Interviewer: The target is P53 and DNA damage-regulated protein 1, from Apocrita.

Target sequence: MTTMDEHKEMLNYLSKIEEKGVEILTDRQEVVALDKRRNDDRVGMRALQKQKGDKTWITVGPLLLKMNSKAAEDLLKEDQKQCDIEINKIRSDLKVKVNELRDMEHNPPVPGLMLKPMSQQEMAAMNQVLGKSL

Starting binder: EEYFELVEEIFKEYGVSDPEDIKIASEAAQKFLAEVFGDDPDESSSRFRIHVVSEKVVKKIAKIVRKTIKKLQ

A model of the two together, with the target as the first chain:
Amino acid sequence: MTTMDEHKEMLNYLSKIEEKGVEILTDRQEVVALDKRRNDDRVGMRALQKQKGDKTWITVGPLLLKMNSKAAEDLLKEDQKQCDIEINKIRSDLKVKVNELRDMEHNPPVPGLMLKPMSQQEMAAMNQVLGKSL
Amino acid sequence: EEYFELVEEIFKEYGVSDPEDIKIASEAAQKFLAEVFGDDPDESSSRFRIHVVSEKVVKKIAKIVRKTIKKLQ
């Protein structure tokens, strides 16, 4: 393996670390969005329960429907349940991704042939992305 | 399973049958609803948002649809 190949391998390693960090941050943002959606469904549920009619107007995307209030309640409850499932799945996948990132940071491709040591700023940035230091 | 699009139900009440006019009025109603509920058009979800709509908002939609139909005639 040439010195040029070792440099390219290290740059590829650092790029993959950055990519994994972006995936983790994106997943965290998706959980926040799903939590807000779940809370919006709860607001809709309270509005539905304050109405005393047998029928309720709802929107589902582009459709505006008049339907039984109990059926509308069931749709809102199902959406909340799906948000819960998605949040739990993303959080479970996040545990795996965080562990993978930790493993990647401890297994650089050529530890004894690095072209230069990381600067203190580069190490601080890496630790910030990984969310901890020993 | 008696789900009707609001636009079709309103058009039946007001005697409108032209498919192109229905499409244009439906788009106006959807724009108003998106503004009311603050939906993000860029959201990449496999499930549509669900909103409870008050009778007051339904009446406003009916006014928008009627106004749009009159403009097209």

Designer: All structures and outcomes here are predicted by a model, and nothing is measured.

Interviewer: What does E5P do to the binder?

Designer: Glu5, in the binder's opening loop, rests against the target's Leu63. With proline, expected binding is about the same, so the starting design remains the running best. Pro5 only grazes the target's Leu64, and binder Tyr3 loses target Met67, suggesting that the lost contacts matter little here.

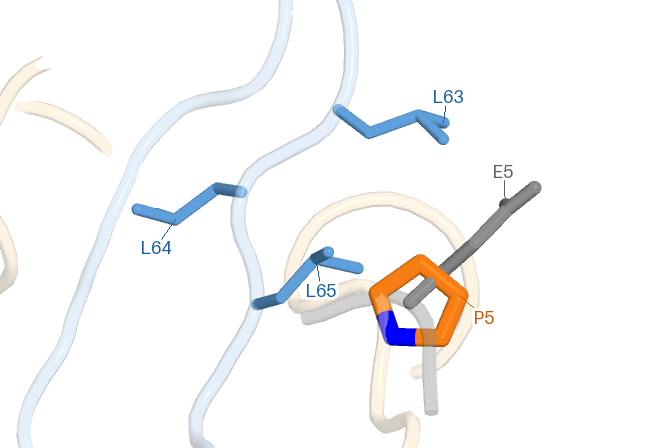
E5P, with the old side chain gray, the new one orange, and target Leu63, Leu64 and Leu65 blue. These views use one predicted model apiece and draw its polar contacts as dashes; some don't hold up in repeat predictions, and the text doesn't count them.

Interviewer: And R49E?

Designer: The binder's loop residue Arg49 forms a salt bridge with target Asp40, lies against the like-charged Arg37, and shares a backbone hydrogen bond with Gly61. This mutant is expected to be a weaker binder. Glutamate keeps only the backbone bond, and binder Ser45 loses its hydrogen bond to Arg37. Reversing the charge probably sacrifices more at Asp40 than it gains near Arg37.

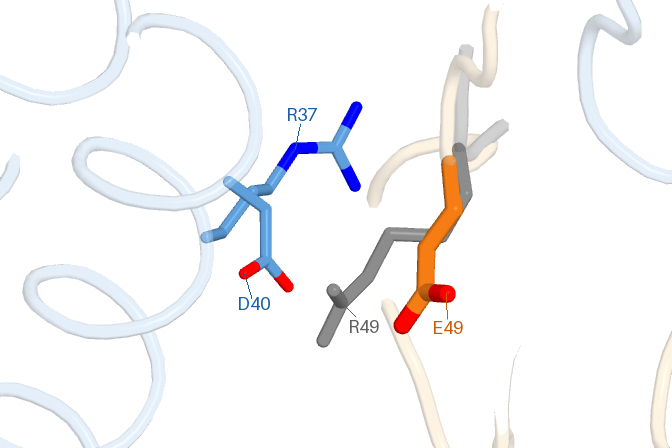
R49E beside target Arg37 and Asp40.

Interviewer: How about F4Y with E9D?

Designer: Binder Phe4 brushes target Leu64, Leu65 and Lys66, while Glu9, in the binder's first helix, has no lasting target contact. Predicted binding is essentially unchanged. Tyr4 settles against Lys66, Asp9 stays out of the interface, and binder Gln30 loses target Pro62. Both changes are conservative, which may explain the tolerance.

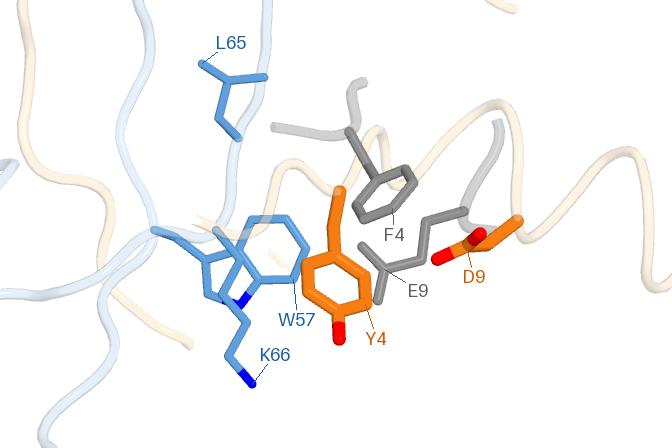
F4Y and E9D, with target Trp57, Leu65 and Lys66.

Interviewer: What happens with Q30E and L33F?

Designer: Both sit in the binder's second helix, where Gln30 touches target Pro62 and Leu33 touches target Thr59. A far weaker binder is expected. Those contacts survive, and Phe33 also reaches Pro62, while binder Arg49 comes near the target's positive Lys36. The contacts don't readily explain so large a drop, and neither change can be singled out.

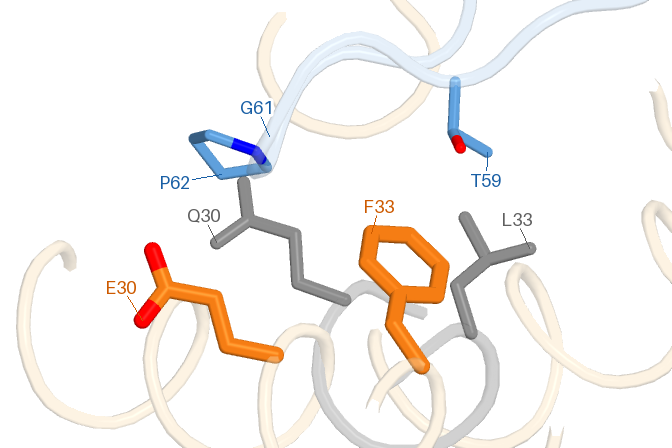
Q30E and L33F near target Thr59, Gly61 and Pro62.

Interviewer: And E5V together with R47G?

Designer: Binder Glu5 touches target Leu63. The binder's loop residue Arg47 makes salt bridges to target Asp79 and Glu86, meets Gln82 and Arg37, and bonds to Arg37 through its backbone. The mutant is expected to bind about as well as the running best. Val5 lies against target Leu65, and Gly47 retains almost no contact. Binder Ser46 gains a backbone hydrogen bond to Arg37, so the loop may compensate by rearranging.

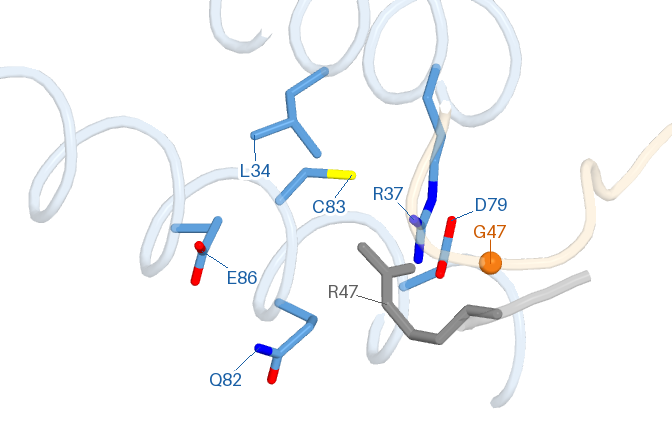
R47G with target Arg37, Asp79, Gln82 and Glu86.

Interviewer: What about Y3P?

Designer: Tyr3, in the binder's opening loop, lies against target Leu65 and Met67. This mutant is expected to be a stronger binder, and it becomes the running best. Pro3 keeps the Met67 contact. Nearby, binder Phe4 gains a backbone hydrogen bond with target Lys66, Glu1 a salt bridge with target Lys55, and Glu5 a contact with Leu65. Proline restricts backbone motion, so it plausibly holds the loop in a shape that pairs with the target's strand.

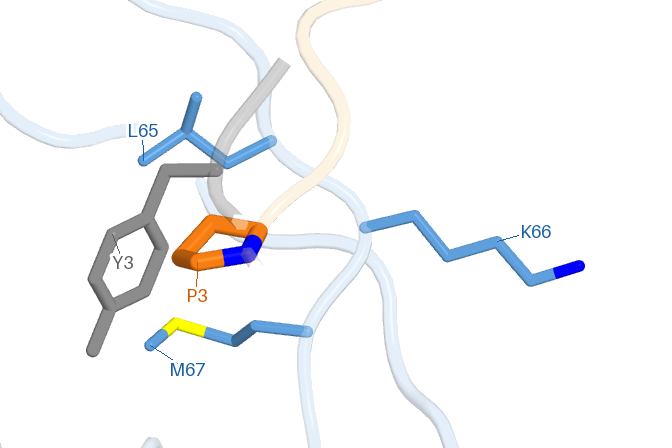
Y3P alongside target Leu65, Lys66 and Met67.

Interviewer: With Pro3 in place, what does Q30F do?

Designer: Binder Gln30 sits against Pro62 in a target loop. Phenylalanine there is expected to make a weaker binder. The ring touches target Gly61 as well as Pro62, but binder Phe4 loses its packing with target Lys66, and binder Glu5 leaves target Leu63 and Leu65. A hydrophobic replacement may suit this spot less well than a polar amide, despite the added contact.

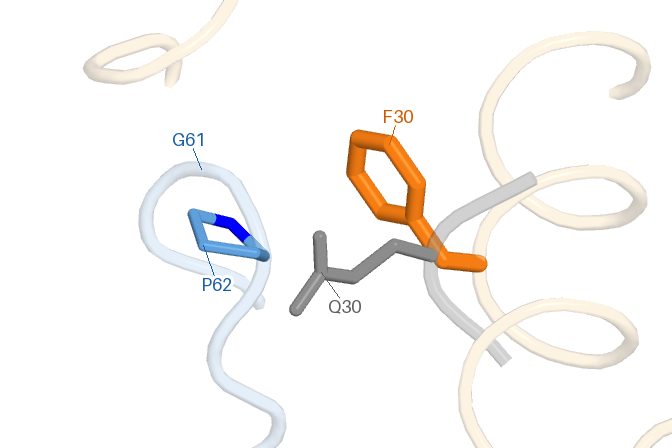
Q30F next to target Gly61 and Pro62.

Interviewer: How do E1R and I50V fare?

Designer: Binder Glu1 pairs with target Lys55, and Ile50, on the binder's strand, nestles against Leu75, Leu76 and Asp79 of a target helix. The pair is expected to give a much weaker binder. Arg1 trades the salt bridge for contact with target Leu63 and Leu65, Val50 reaches only Leu76, and binder Phe4 loses its backbone bond to target Lys66. The reversed charge, the shorter side chain, or both could be responsible.

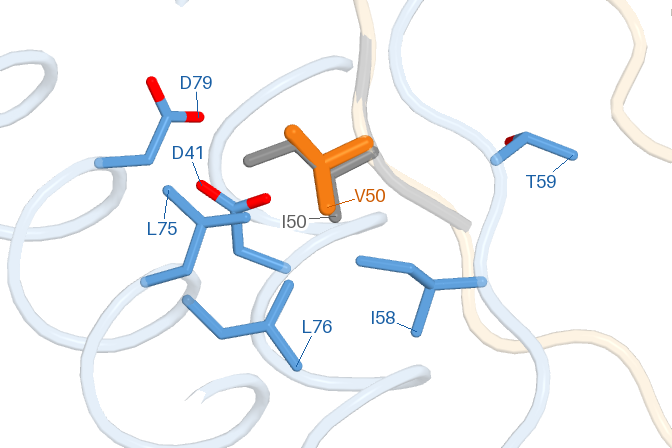
I50V among target Ile58, Leu75, Leu76 and Asp79.

Interviewer: And H51F?

Designer: His51, also on the binder's strand, touches target Asp40 and hydrogen-bonds through its backbone to target Thr59. The expectation is a far weaker binder. Phe51 keeps the bonding to Thr59 but loses Asp40. Binder Arg49 also loses its backbone bond to target Gly61, and binder Glu1 its bridge to target Lys55. A polar ring is probably a better neighbor for the aspartate than a purely hydrophobic one.

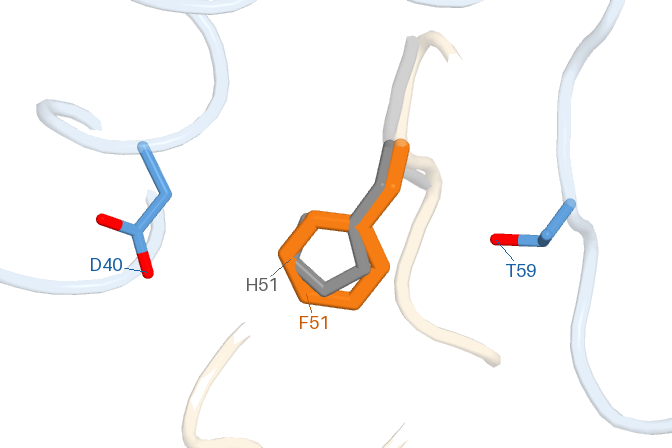
H51F with target Asp40 and Thr59.

Interviewer: What comes of F4L?

Designer: In the running best, binder Phe4 lies against target Trp57 and Lys66 and pairs with the Lys66 backbone. The mutant is expected to be a weaker binder. Leu4 merely skims target Leu64, and hydrogen bonds also disappear between binder Leu6 and Leu64 and between binder Glu55 and Trp57. The opening loop seems to loosen from the target's strand.

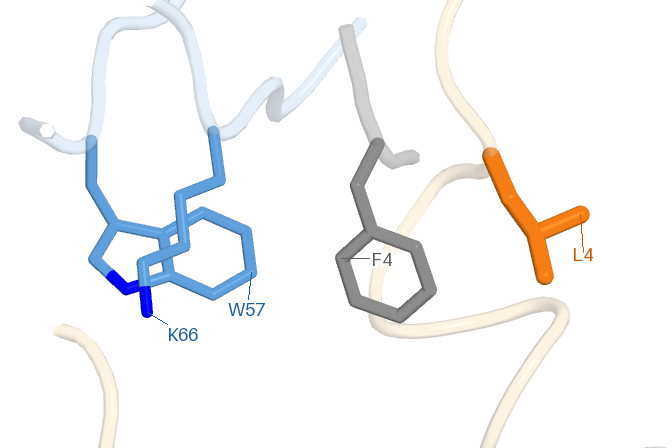
F4L beside target Trp57 and Lys66.

Interviewer: What about Q30M?

Designer: Binder Gln30 touches target Pro62, and replacing it with methionine is expected to yield a weaker binder. Met30 touches the same proline, so the contacts offer no explanation. Taken with Q30F, this suggests a preference for glutamine over hydrophobic side chains.

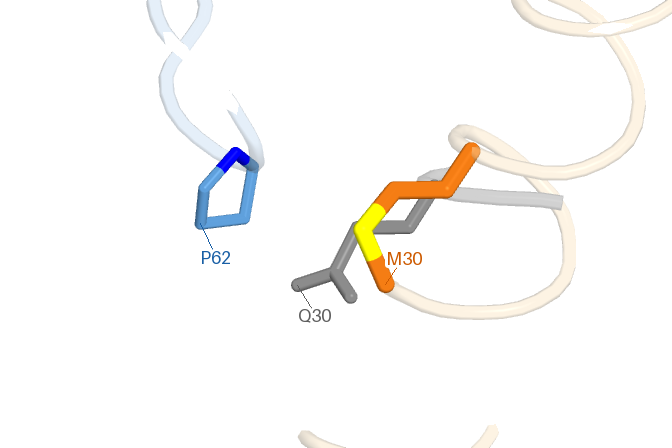
Q30M next to target Pro62.

Interviewer: And F4I with I61Y?

Designer: Binder Phe4 meets target Trp57 and Lys66, while Ile61, in the binder's third helix, touches target Leu64. A stronger binder is expected, so both changes join Y3P in the running best. Ile4 gives up the ring's packing but keeps the backbone bond to Lys66, which Leu4 loses. Isoleucine branches close to the backbone and may favor the extended shape that pairing needs. Tyr61 offers Leu64 a broader surface, but neither change can be credited alone.

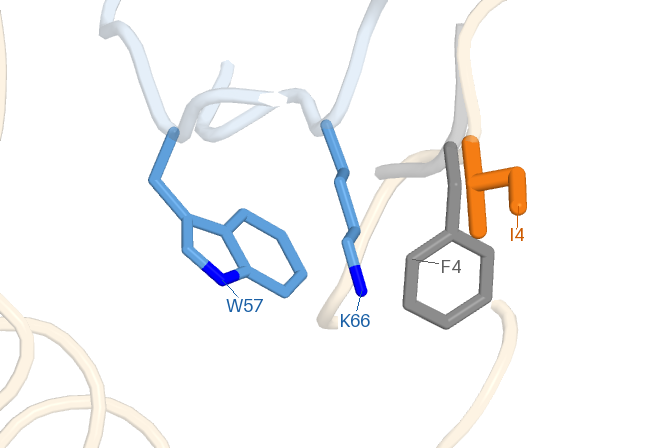
F4I beside target Trp57 and Lys66.

Interviewer: What does V52I do from there?

Designer: Val52, on the binder's strand, faces Gly44 in a target helix. The mutant is expected to be neither a stronger nor a weaker binder, so valine stays. Ile52 additionally reaches target Leu48, Ile58 and Leu76. There is apparently room for the extra carbon but little benefit in filling it.

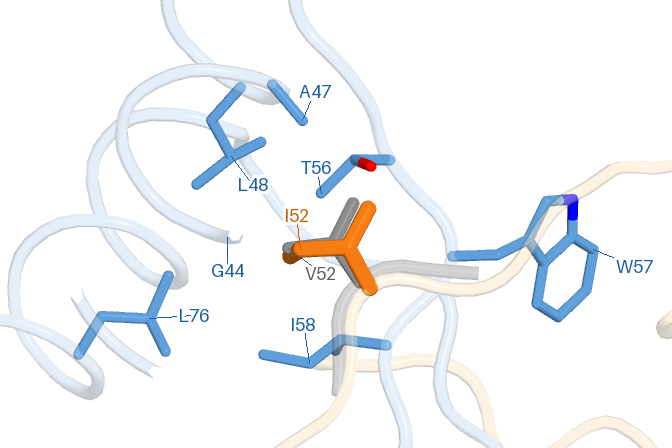
V52I among target Gly44, Leu48, Ile58 and Leu76.

Interviewer: How about L6Q?

Designer: Leu6, in the binder's first helix, sits against target Trp57 and Leu64 and shares a backbone hydrogen bond with Leu64. This mutant is expected to be a far weaker binder. Gln6 touches target Leu65 instead, binder Pro3 loses target Met67, and binder Ile4 loses its bond to target Lys66. A polar amide probably fits this hydrophobic patch poorly, displacing the neighboring loop.

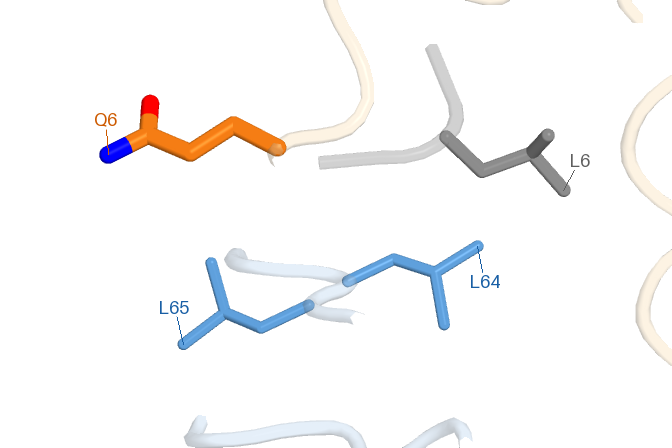
L6Q near target Leu64 and Leu65, with the old binder laid onto the new pose.

Interviewer: And F48K?

Designer: The binder's loop residue Phe48 covers target Val60, Gly61 and Pro62, and its backbone bonds to target Arg37. Expected binding hardly moves, and the running best stands. Lys48 keeps everything except Pro62, its long carbon chain presumably standing in for the ring.

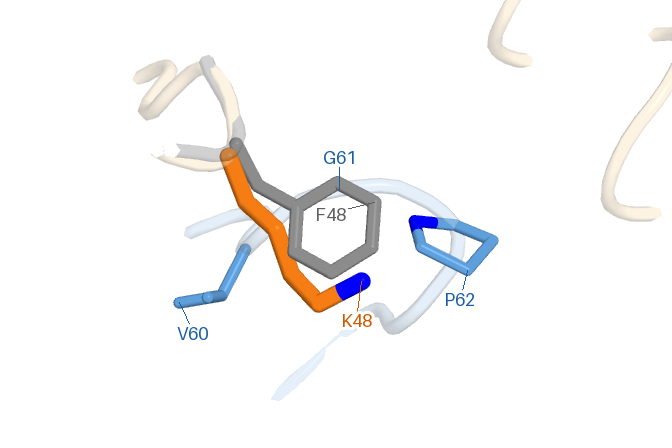
F48K with target Val60, Gly61 and Pro62.

Interviewer: What about F48M?

Designer: That replaces the same ring over target Val60, Gly61 and Pro62. It is expected to be a comparable binder and isn't carried forward. Like lysine, Met48 retains Val60, Gly61 and the backbone bond to target Arg37, so an aromatic ring appears unnecessary.

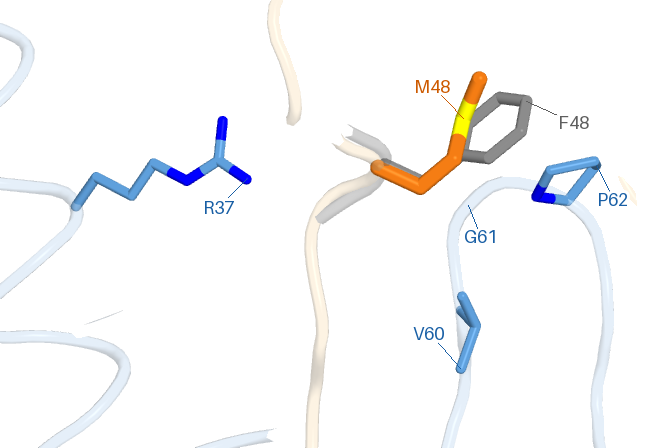
F48M with target Arg37, Val60, Gly61 and Pro62.

Interviewer: How does E5R fare?

Designer: Binder Glu5 now rests against target Leu65. Predicted binding stays level, so glutamate remains. Arg5 keeps that contact, although binder Val53 loses its packing against target Ile58, Thr59 and Leu64. Charge seems unimportant at position 5.

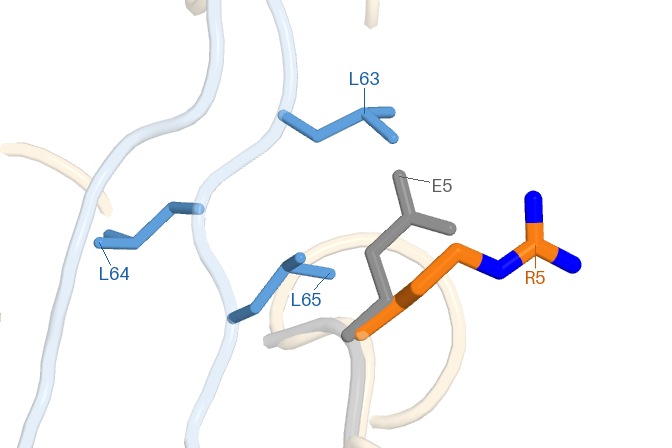
E5R alongside target Leu63, Leu64 and Leu65.

Interviewer: And E1S with R47K?

Designer: Binder Glu1 now only grazes target Lys55 and Asn68. Binder Arg47 still bridges to target Asp79 and Glu86 and touches Arg37 and Gln82. A binder of similar strength is expected, leaving the running best unchanged. Ser1 stays peripheral, and Lys47 keeps only the backbone bond to Arg37. As with glycine at 47, the salt bridges look dispensable.

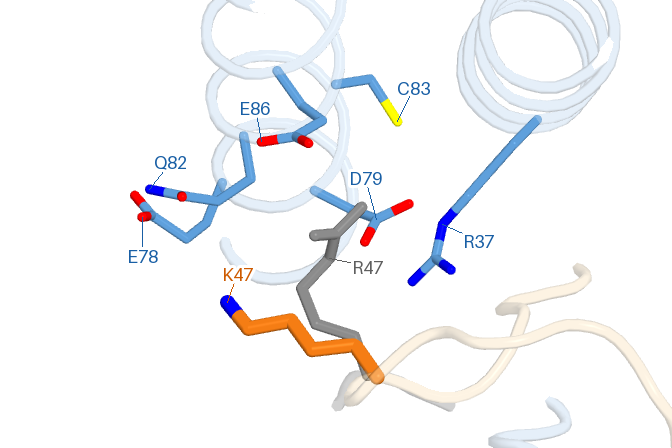
R47K with target Arg37, Asp79, Gln82 and Glu86.

Interviewer: Which design is best overall?

Designer: The one carrying Y3P, F4I and I61Y. It is expected to be a far stronger binder than the start, and its interface is predicted with confidence.

Its sequence: EEPIELVEEIFKEYGVSDPEDIKIASEAAQKFLAEVFGDDPDESSSRFRIHVVSEKVVKKYAKIVRKTIKKLQ

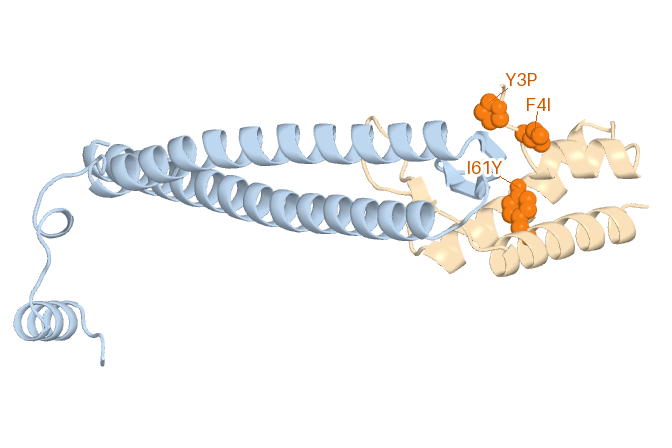
The whole final complex, with the target pale blue, the binder pale orange, and side chains that differ from the start as orange spheres.

Interviewer: What does this target want from a binder?

Designer: The predictions favor backbone pairing along the target's strands, supported by hydrophobic side chains. Binder Ile4 and Leu6 pair with target Lys66 and Leu64, while binder Arg49, His51 and Val53 pair with target Gly61, Thr59 and Trp57.

Near the binder's beginning, they favor a rigid proline at 3, a hydrophobic leucine at 6, and isoleucine at 4 combined with tyrosine at 61. Elsewhere they favor a positive arginine at 49, a polar histidine at 51 and glutamine at 30. Keeping Leu33 and Ile50 looks prudent, though that evidence comes from paired changes.

They argue against glutamine at binder position 6, leucine at 4, a negative charge at 49, and hydrophobic replacements at 30 or 51. Positions 5, 47 and 48 tolerate varied side chains, and added contact, as with isoleucine at 52, does not by itself improve predicted binding.